Researcher: The target is a TetR family transcriptional regulator from Pseudomonadota: MHEAARTLLATMPREDVTVPAIAERAGVTPSTIYRRWGGLAELLADIAAEHLRPETEPADSGDARADLLAWAEQYAEEMASAPGRAMVRDVLYPQDGVSAGQCCDYSKQQVAVIAERARVRGQPFPPVDAVIDGVVAPILYAVLFRKPADAPEVEALVDRVFSRPA

The starting design is a 76-residue minibinder: SKEEKKEKRRELLDEMNEILEEAKKLDSNDERFKYLYDELQKLIKEYEDLSFNNRWVIYYIFFYFKEIFQKAIKKN

Co-folded model of the target and the binder:
């Protein structure tokens, strides 16, 4: 389905890309597309979202602390960027499809992958919620309310959550 | 170097944001809309090549662009 739609978008004017044309190329009926997606706009939006789906797990160097640090450094870099700041503003004033809960769940999922690697390998690692509260939340707070010069050092945040008693 | 990759990532993020802001102003029938979408996909691929992770800012950029695209399709 998505491959058929992408092929048509690459080879013909946008106005000529229609549900019947996609259905014919995909070997299904137009009613299948309408039932599953509701229409052309919804199908094309689903194709765009499929390309964006975060299917890549966090980098795995074999050292969970180093992996958390690398993840958190890139997280801070992205959140401080122009599109990251725009995204944070939209979470405060949610639109259809993206909510604060979804953004929080994604961060937890990524940290949980690193935590599970640590557990399997016998490496020390703080609880996932401690990482969220002690690393992710302070980065986000700084993006919202602090000048760039006053942003916390990401490595210091990571060091702090690793130094807490078990 | 690590610093060179970080600066390049920042430049790519700024370019992606500019494309999103320009796309907000366009009708979906505008040939520039397709051009901007194609350029965005190129920038995302370059960004992913310089990154260790698929970050949710990339996820958000395409979700936001998806909403713009969907609204533009429905206007026609």
């Amino acid at each position: 389905m998505h491959e058929a739609a992408r092929t048509l978008l690459a080879t013909m004017p946008r106005e000529d890309v229609t549900v019947p044309a996609i259905a014919e190329r995909a070997g299904v009926t137009p009613s299948t597309i309408y039932r599953r997606w509701g229409g052309l706009a919804e199908l094309l939006a689903d194709i765009a979202a499929e390309h964006l789906r975060p299917e890549t797990e966090p980098a795995d160097s074999g050292d969970a602390r180093a992996d958390l640090l690398a993840w958190a450094e890139q997280y801070a870099e992205e959140m401080a960027s122009a599109p990251g700041r725009a995204m944070v503003r939209d979470v405060l004033y949610p639109q259809d499809g993206v909510s604060a809960g979804q953004c929080c769940d994604y961060s937890k999922q990524q940290v949980a992958v690193i935590a599970e690697r640590a557990r399997v390998r016998g490496q020390p690692f703080p609880p996932v919620d401690a990482v969220i509260d002690g690393v992710v939340a302070p980065i986000l707070y700084a993006v919202l309310f602090r000048k760039p010069a006053d942003a916390p050092e990401v490595e210091a945040l990571v060091d702090r959550v690793f130094s807490r008693p078990a | 170097s690590k610093e060179e990759k970080k600066e390049k990532r920042r430049e790519l993020l700024d370019e992606m944001n500019e494309i999103l802001e320009e796309a907000k102003k366009l009708d979906s029938n505008d040939e520039r809309f397709k051009y901007l979408y194609d350029e965005l996909q190129k920038l995302i691929k370059e960004y992913e090549d310089l990154s260790f992770n698929n970050r949710w800012v990339i996820y958000y950029i395409f979700f936001y662009f998806k909403e713009i695209f969907q609204k533009a399709i429905k206007k026609n």

How does it sit?

Modeller: All structures and binding effects here are computed predictions, not experimental findings. The binder has three helices. The first lies against target E77 and S81 to P83, the second and the following loop reach target E78 and Q74, and the third stretches from target Y75 and Y106 to A41. Each new design changes the incumbent, the best binder so far, and is compared with it.

Researcher: Binder K6 rests against target E77, and binder Y47 hydrogen-bonds to target E78. What is your best estimate of whether K6→M + Y47→F strengthens, weakens or preserves binding?

Modeller: Weakens, by this estimate. No reliable pose emerges, so the new contacts are unknown. Phenylalanine lacks the hydroxyl that bonds to E78, a plausible cost, though either change could be responsible.

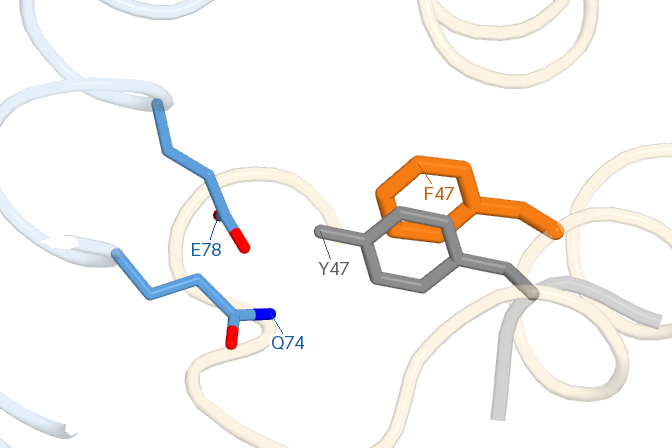
Y47→F near target Q74 and E78, with the old side chain gray, the new one orange and target residues blue. Only one of the repeated predictions is pictured each time, with dashes for its possible hydrogen bonds; the discussion ignores those that don't recur across predictions.

Researcher: Binder R9 forms a salt bridge with target E77, while binder E67 grazes target Q95 and D96. Could you help me understand how R9→H + E67→T affects recognition?

Modeller: Predicted recognition suffers. H9 hydrogen-bonds to E77 and T67 meets target G97, but binder L13 loses target S81 and P83. Trading a charge pair for a mostly neutral histidine may contribute.

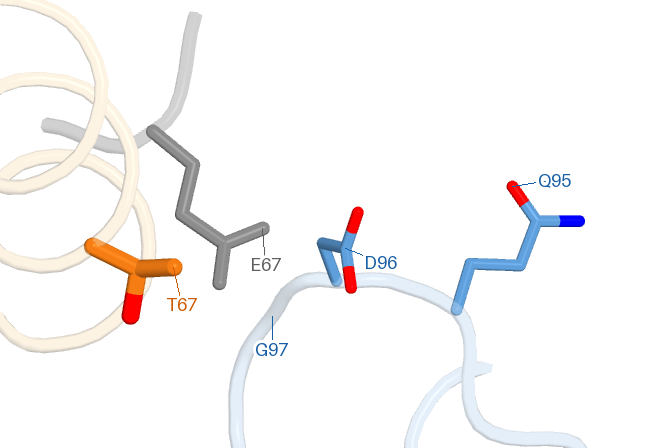
E67→T beside target Q95, D96 and G97.

Researcher: Binder N17 lies against target A82 and P83, and binder F63 against target G97 and V98. Estimate whether N17→D + F63→E improves, impairs or maintains binding.

Modeller: Likely improves, in the model, and both changes enter the incumbent. D17 keeps the same partners and E63 just brushes target Q102. Binder R55, I58 and Y59 gain contacts with target E55, P54 and C103, respectively. That closer seating may explain the gain, but neither change can be credited alone.

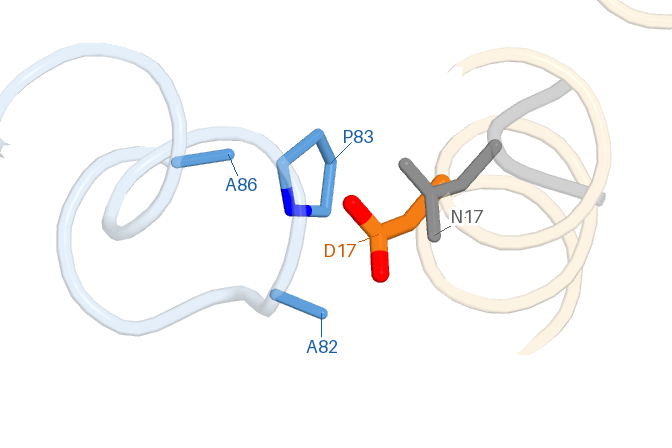
N17→D beside target A82, P83 and A86.

Researcher: Binder L13 sits on target S81 and P83, and binder E48 only skims target R53. Would L13→S + E48→R strengthen, weaken or preserve binding?

Modeller: Weaken it greatly, by this prediction, leaving no dependable pose. Small, polar serine probably cannot replace leucine's hydrophobic cover over the proline, although the charge reversal may also matter.

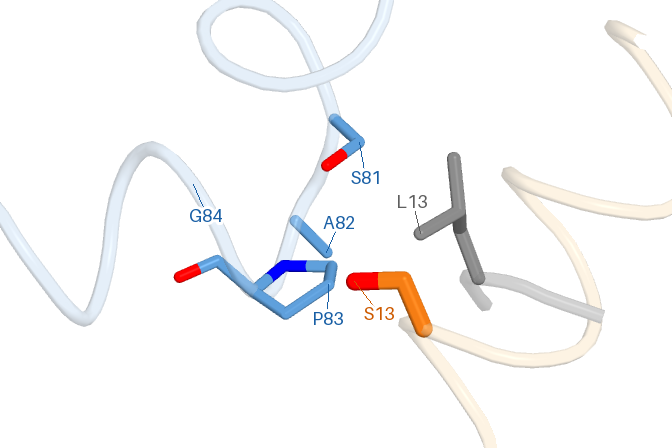
L13→S laid onto the earlier design's pose, with target S81, A82, P83 and G84.

Researcher: Binder R10 has no lasting contact with the target. I wonder what R10→I does to recognition.

Modeller: Recognition is predicted to improve, so I10 is carried forward. It has no consistent target partner either, and the contacts do not explain the gain.

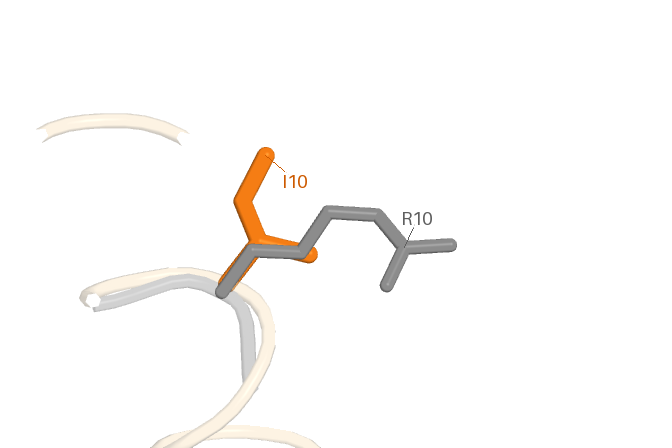
R10→I, with no target residue close enough to draw.

Researcher: In the binder's loop, R55 touches target P54 and T56 and hydrogen-bonds to the latter. Is R55→S expected to improve, impair or maintain binding?

Modeller: It is expected to improve it, and S55 joins the incumbent. Serine hydrogen-bonds to target E78, while binder N53 and N54 gain hydrogen bonds to target Q74 and the backbone of target E55, respectively. A short polar side chain may let the loop settle closer.

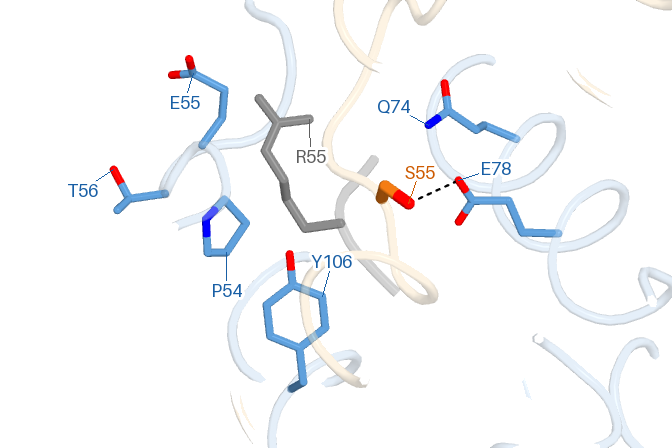
R55→S among target P54, E55, T56, Q74, E78 and Y106.

Researcher: In that loop, S51 now grazes target Q74, and N54 hydrogen-bonds with target E55, E57, Q74 and Q110. Does S51→Q + N54→E strengthen, weaken or preserve binding?

Modeller: Weakens, by the computed estimate. Q51 leans on Q74. E54 touches target P54 and keeps the bonds to E55 and Q74, but loses those to E57 and Q110. Glutamate's side chain cannot donate hydrogen bonds as asparagine's does, and its charge probably suits these acidic neighbours poorly, though Q51 may share the blame.

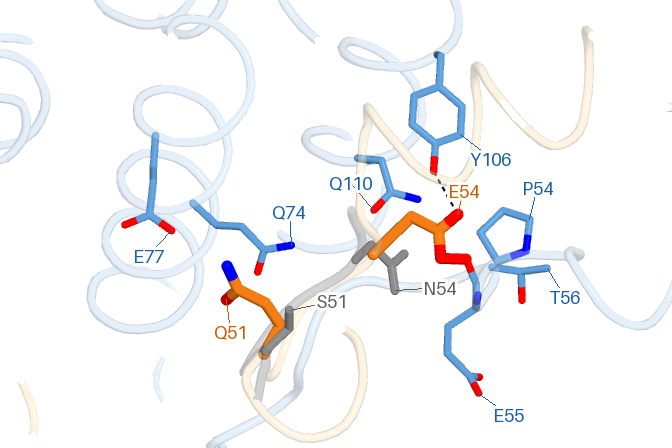
S51→Q + N54→E near target P54, E55, Q74 and Q110.

Researcher: On the binder's third helix, F69 covers target A45, A48 and A49. How does F69→Y affect recognition?

Modeller: Modelled recognition suffers badly. The pose shifts, leaving Y69 with only a glancing contact to target R14. Despite some new contacts elsewhere, binder E21 and K24 lose their salt bridges to target R89 and D90. The alanine patch seems to offer neither room nor a partner for the added hydroxyl.

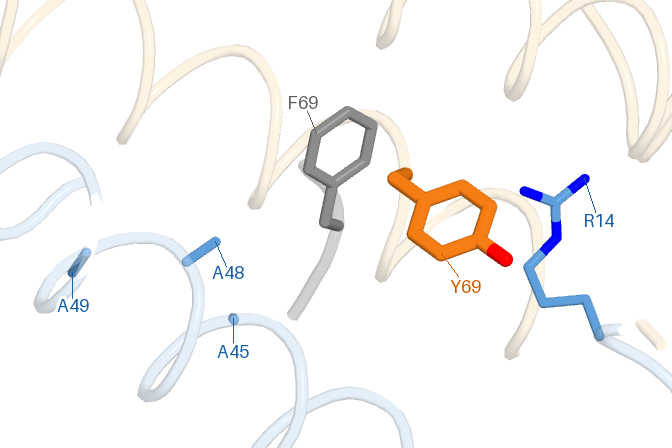
F69→Y with target R14, A45, A48 and A49.

Researcher: Binder I73 contacts target A41, L44 and A45, while binder K74 touches A41 and pairs with target E42. Estimate whether I73→V + K74→M improves, impairs or maintains binding.

Modeller: Likely maintains, the model says, and the incumbent stays. Both new residues touch only A41. The lost packing and salt bridge near the helix end appear dispensable.

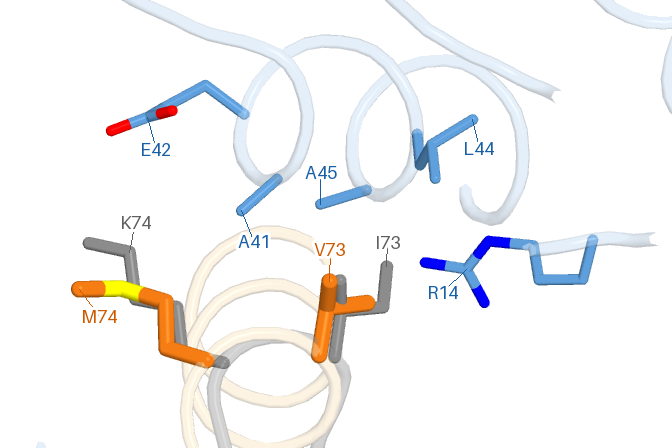
I73→V + K74→M beside target A41, E42, L44 and A45.

Researcher: On the binder's first helix, K24 forms a salt bridge with target D90 but lies near the like-charged target R89. What is your best estimate for K24→E?

Modeller: Much weaker predicted binding. The binder shifts, E24 finds no steady partner, and the bridge from binder E21 to R89 disappears, as do binder Y37's contacts with target A48 and L52. Turning attraction to D90 into repulsion probably outweighs any relief near R89.

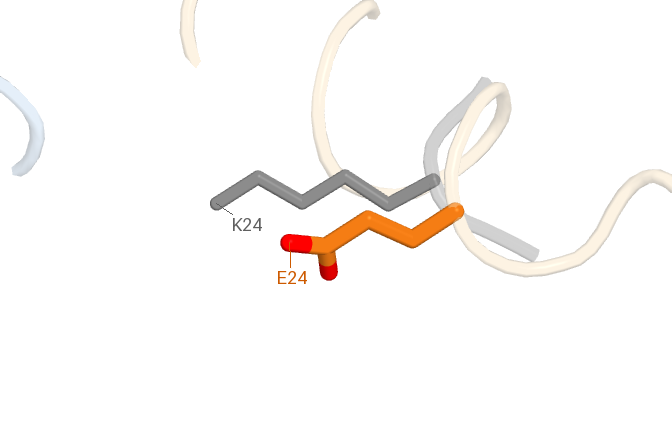
K24→E with the old binder laid onto the new pose and no target residue close enough to draw.

Researcher: Binder R9 still pairs with target E77. Could you explain the effect of R9→N on recognition?

Modeller: Recognition suffers in the prediction. N9 scarcely reaches E77, and a new hydrogen bond from binder W56 to target S107 does not compensate. This single change suggests that arginine's reach and charge matter here.

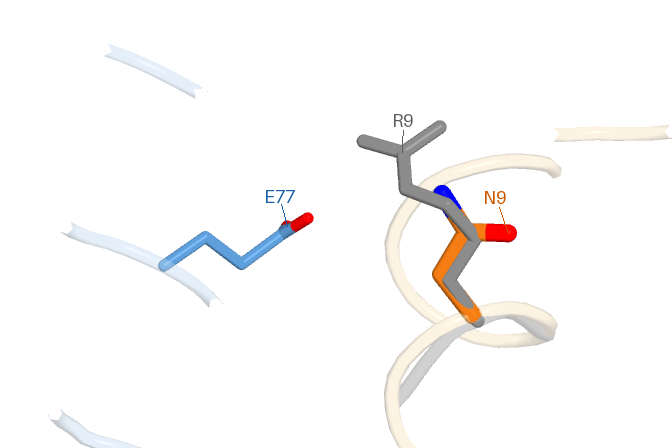
R9→N beside target E77.

Researcher: On the binder's second helix, Y37 rests on target L52 and hydrogen-bonds to the backbone of target A48. Does Y37→F improve, impair or maintain binding?

Modeller: It is predicted to maintain it, so the incumbent keeps Y37. F37 holds the L52 contact without the hydrogen bond, which suggests the hydroxyl adds little.

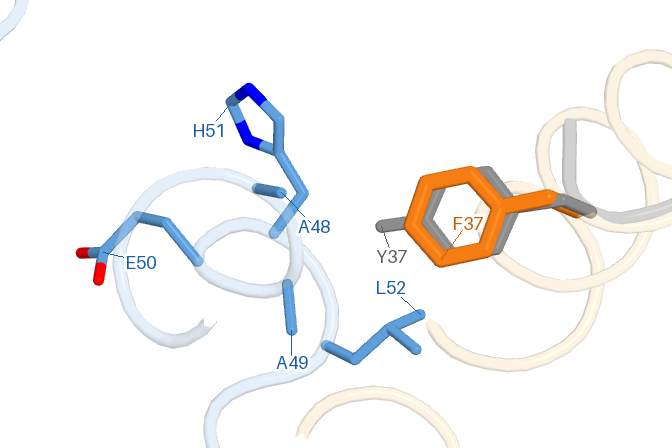
Y37→F beside target A48 through L52.

Researcher: Further along that helix, binder I44 brushes target L52, and binder K45 has no regular partner on the target. Would I44→V + K45→E strengthen, weaken or preserve binding?

Modeller: Preserve it, by this prediction, and neither change is kept. V44 settles against L52, while E45 stays clear of the target. Swapping one branched hydrophobic residue for another and reversing a charge outside the interface probably disturb little.

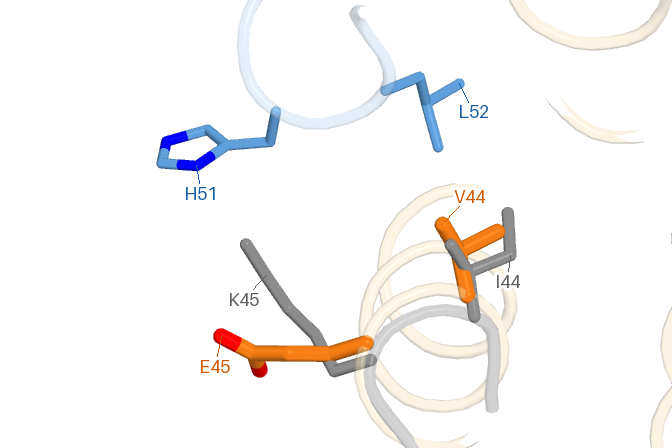
I44→V + K45→E near target H51 and L52.

Researcher: Binder Y37 still meets target A48 and L52, and binder Q70 touches target A41 and E42. I wonder how Y37→Q + Q70→V affects recognition.

Modeller: Computed recognition looks essentially the same, so the incumbent stands. Q37 hydrogen-bonds to target H51 and V70 adds target A45, while binder Q41 loses target L52. Both positions may be tolerant, or gains and losses may cancel.

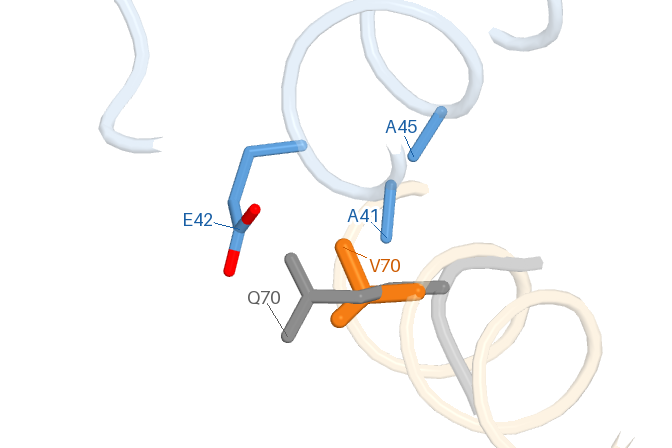
Q70→V beside target A41, E42 and A45.

Researcher: Binder L13 covers target S81 and P83, and binder E48 now has no lasting target contact. Estimate whether L13→V + E48→R improves, impairs or maintains binding.

Modeller: Likely impairs, as modelled. V13 reaches only P83, and R48 hydrogen-bonds to the backbone of target R53. Binder E21 loses its bridge to target R89, and binder Y47 its packing against target E78. Valine may keep part of the cover that serine could not, which would fit the milder loss. Both designs carry E48→R, however, so the effect of position 13 is not isolated.

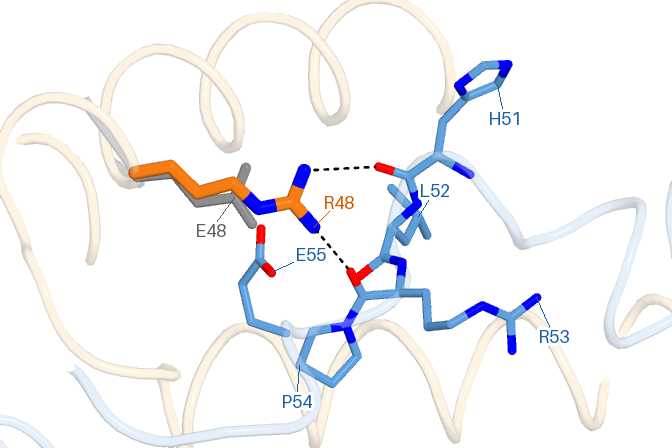
E48→R beside target H51 through E55.

Researcher: At the start of the binder's third helix, W56 lies against target Y75, M87 and Y106, and its backbone hydrogen-bonds to target E78. Does W56→A strengthen, weaken or preserve binding?

Modeller: Strengthens, by the computed estimate, and A56 enters the incumbent. Alanine gives up M87 but still touches Y75 and Y106, and its backbone now bonds to Y106 as well as E78. Neighbouring binder V57 loses its own backbone bond to E78. Removing the bulky ring may let the main chain approach Y106 more closely.

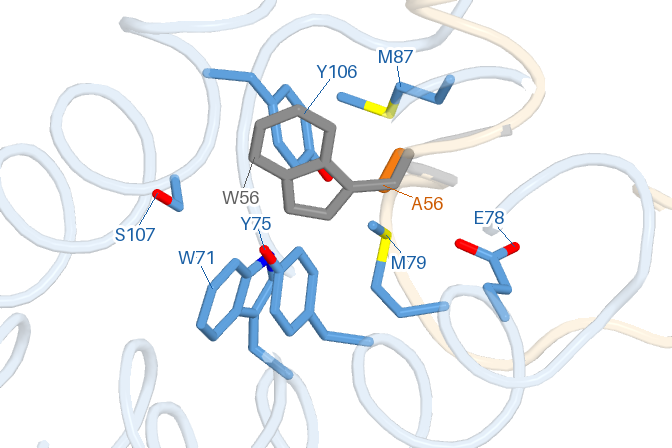
W56→A among target W71, Y75, E78, M87 and Y106.

Researcher: Binder R9 keeps its salt bridge to target E77, and binder D17 rests on target A82 and P83. What does R9→F + D17→E do to recognition?

Modeller: Predicted recognition suffers severely, with no pose reliable enough to show contacts. Phenylalanine cannot form the salt bridge, which fits the losses with histidine and asparagine there. The longer glutamate at 17 could add to the damage.

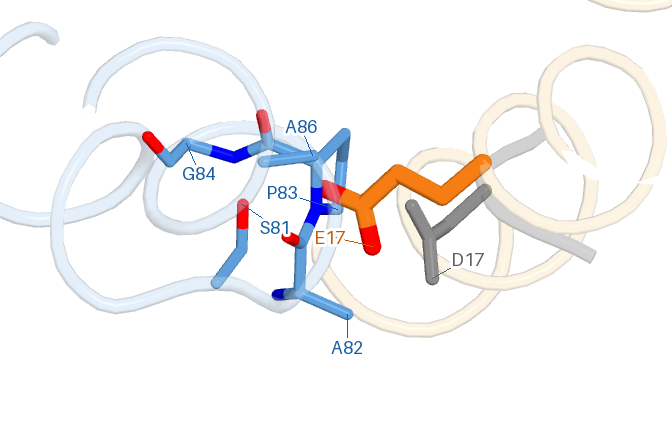
D17→E laid onto the earlier design's pose, with target S81, A82, P83, G84 and A86.

Researcher: Binder Y47 both leans on target E78 and hydrogen-bonds to it. Estimate whether Y47→L improves, impairs or maintains binding.

Modeller: It is expected to impair it greatly. L47 makes no consistent target contact, the salt bridges from binder E21 and K24 are lost, and binder Q41 leaves target L52. Leucine has neither the reach nor the hydroxyl to engage E78. Together with the earlier phenylalanine design, this suggests that tyrosine anchors the wider interface.

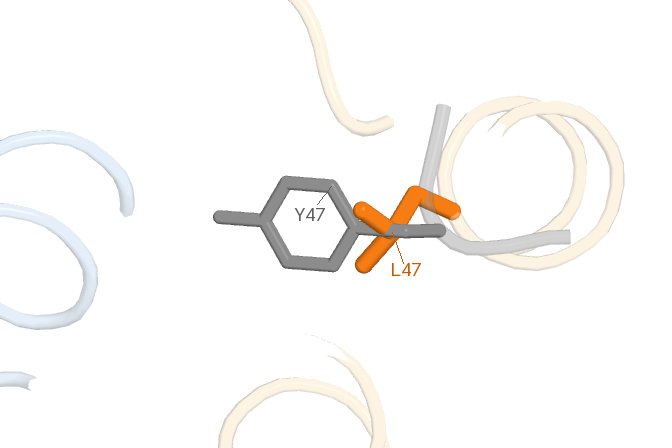
Y47→L with the old binder laid onto the new pose and no target residue close enough to draw.

Researcher: Which design comes out best overall?

Modeller: The one carrying R10→I + N17→D + R55→S + W56→A + F63→E. It is predicted to bind far better than the starting design, and its interface is modelled with confidence. Its sequence is: SKEEKKEKRIELLDEMDEILEEAKKLDSNDERFKYLYDELQKLIKEYEDLSFNNSAVIYYIFEYFKEIFQKAIKKN

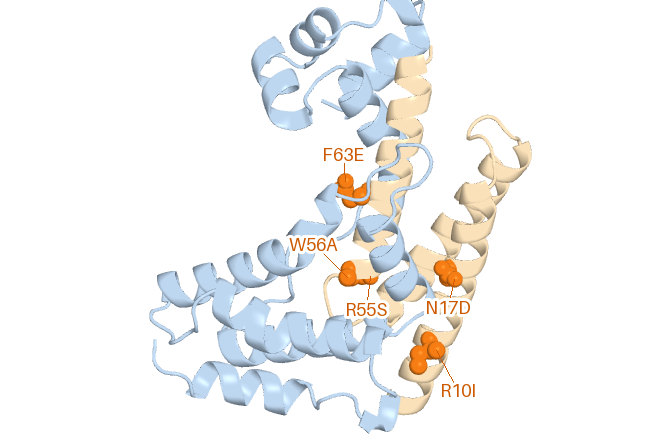
The whole final complex, with the target pale blue, the binder pale orange and the side chains that differ from the start as orange spheres.

Researcher: What does this target want from a binder?

Modeller: The predictions favor long, positive side chains at binder positions 9 and 24, facing target E77 and D90, a tyrosine at 47 to bond with target E78, and a phenylalanine at 69 over target A45, A48 and A49. Single changes support each of these. Leucine at 13 over target P83 and asparagine at 54 in the loop also look useful, as does the pairing of D17 with E63, though that evidence comes from combined changes.

Where the binder's loop enters the third helix, small residues are favored: serine at 55 and alanine at 56, which seem to make room for hydrogen bonds to target Q74, E78 and Y106. Isoleucine at 10 helps for no evident reason, and binder positions 37, 44, 45, 70, 73 and 74 tolerate the changes tried.

The predictions argue against a negative charge at 24, an added hydroxyl at 69, a neutral residue at 9, a side chain at 47 that cannot bond to E78, and the original bulky residues at 55 and 56.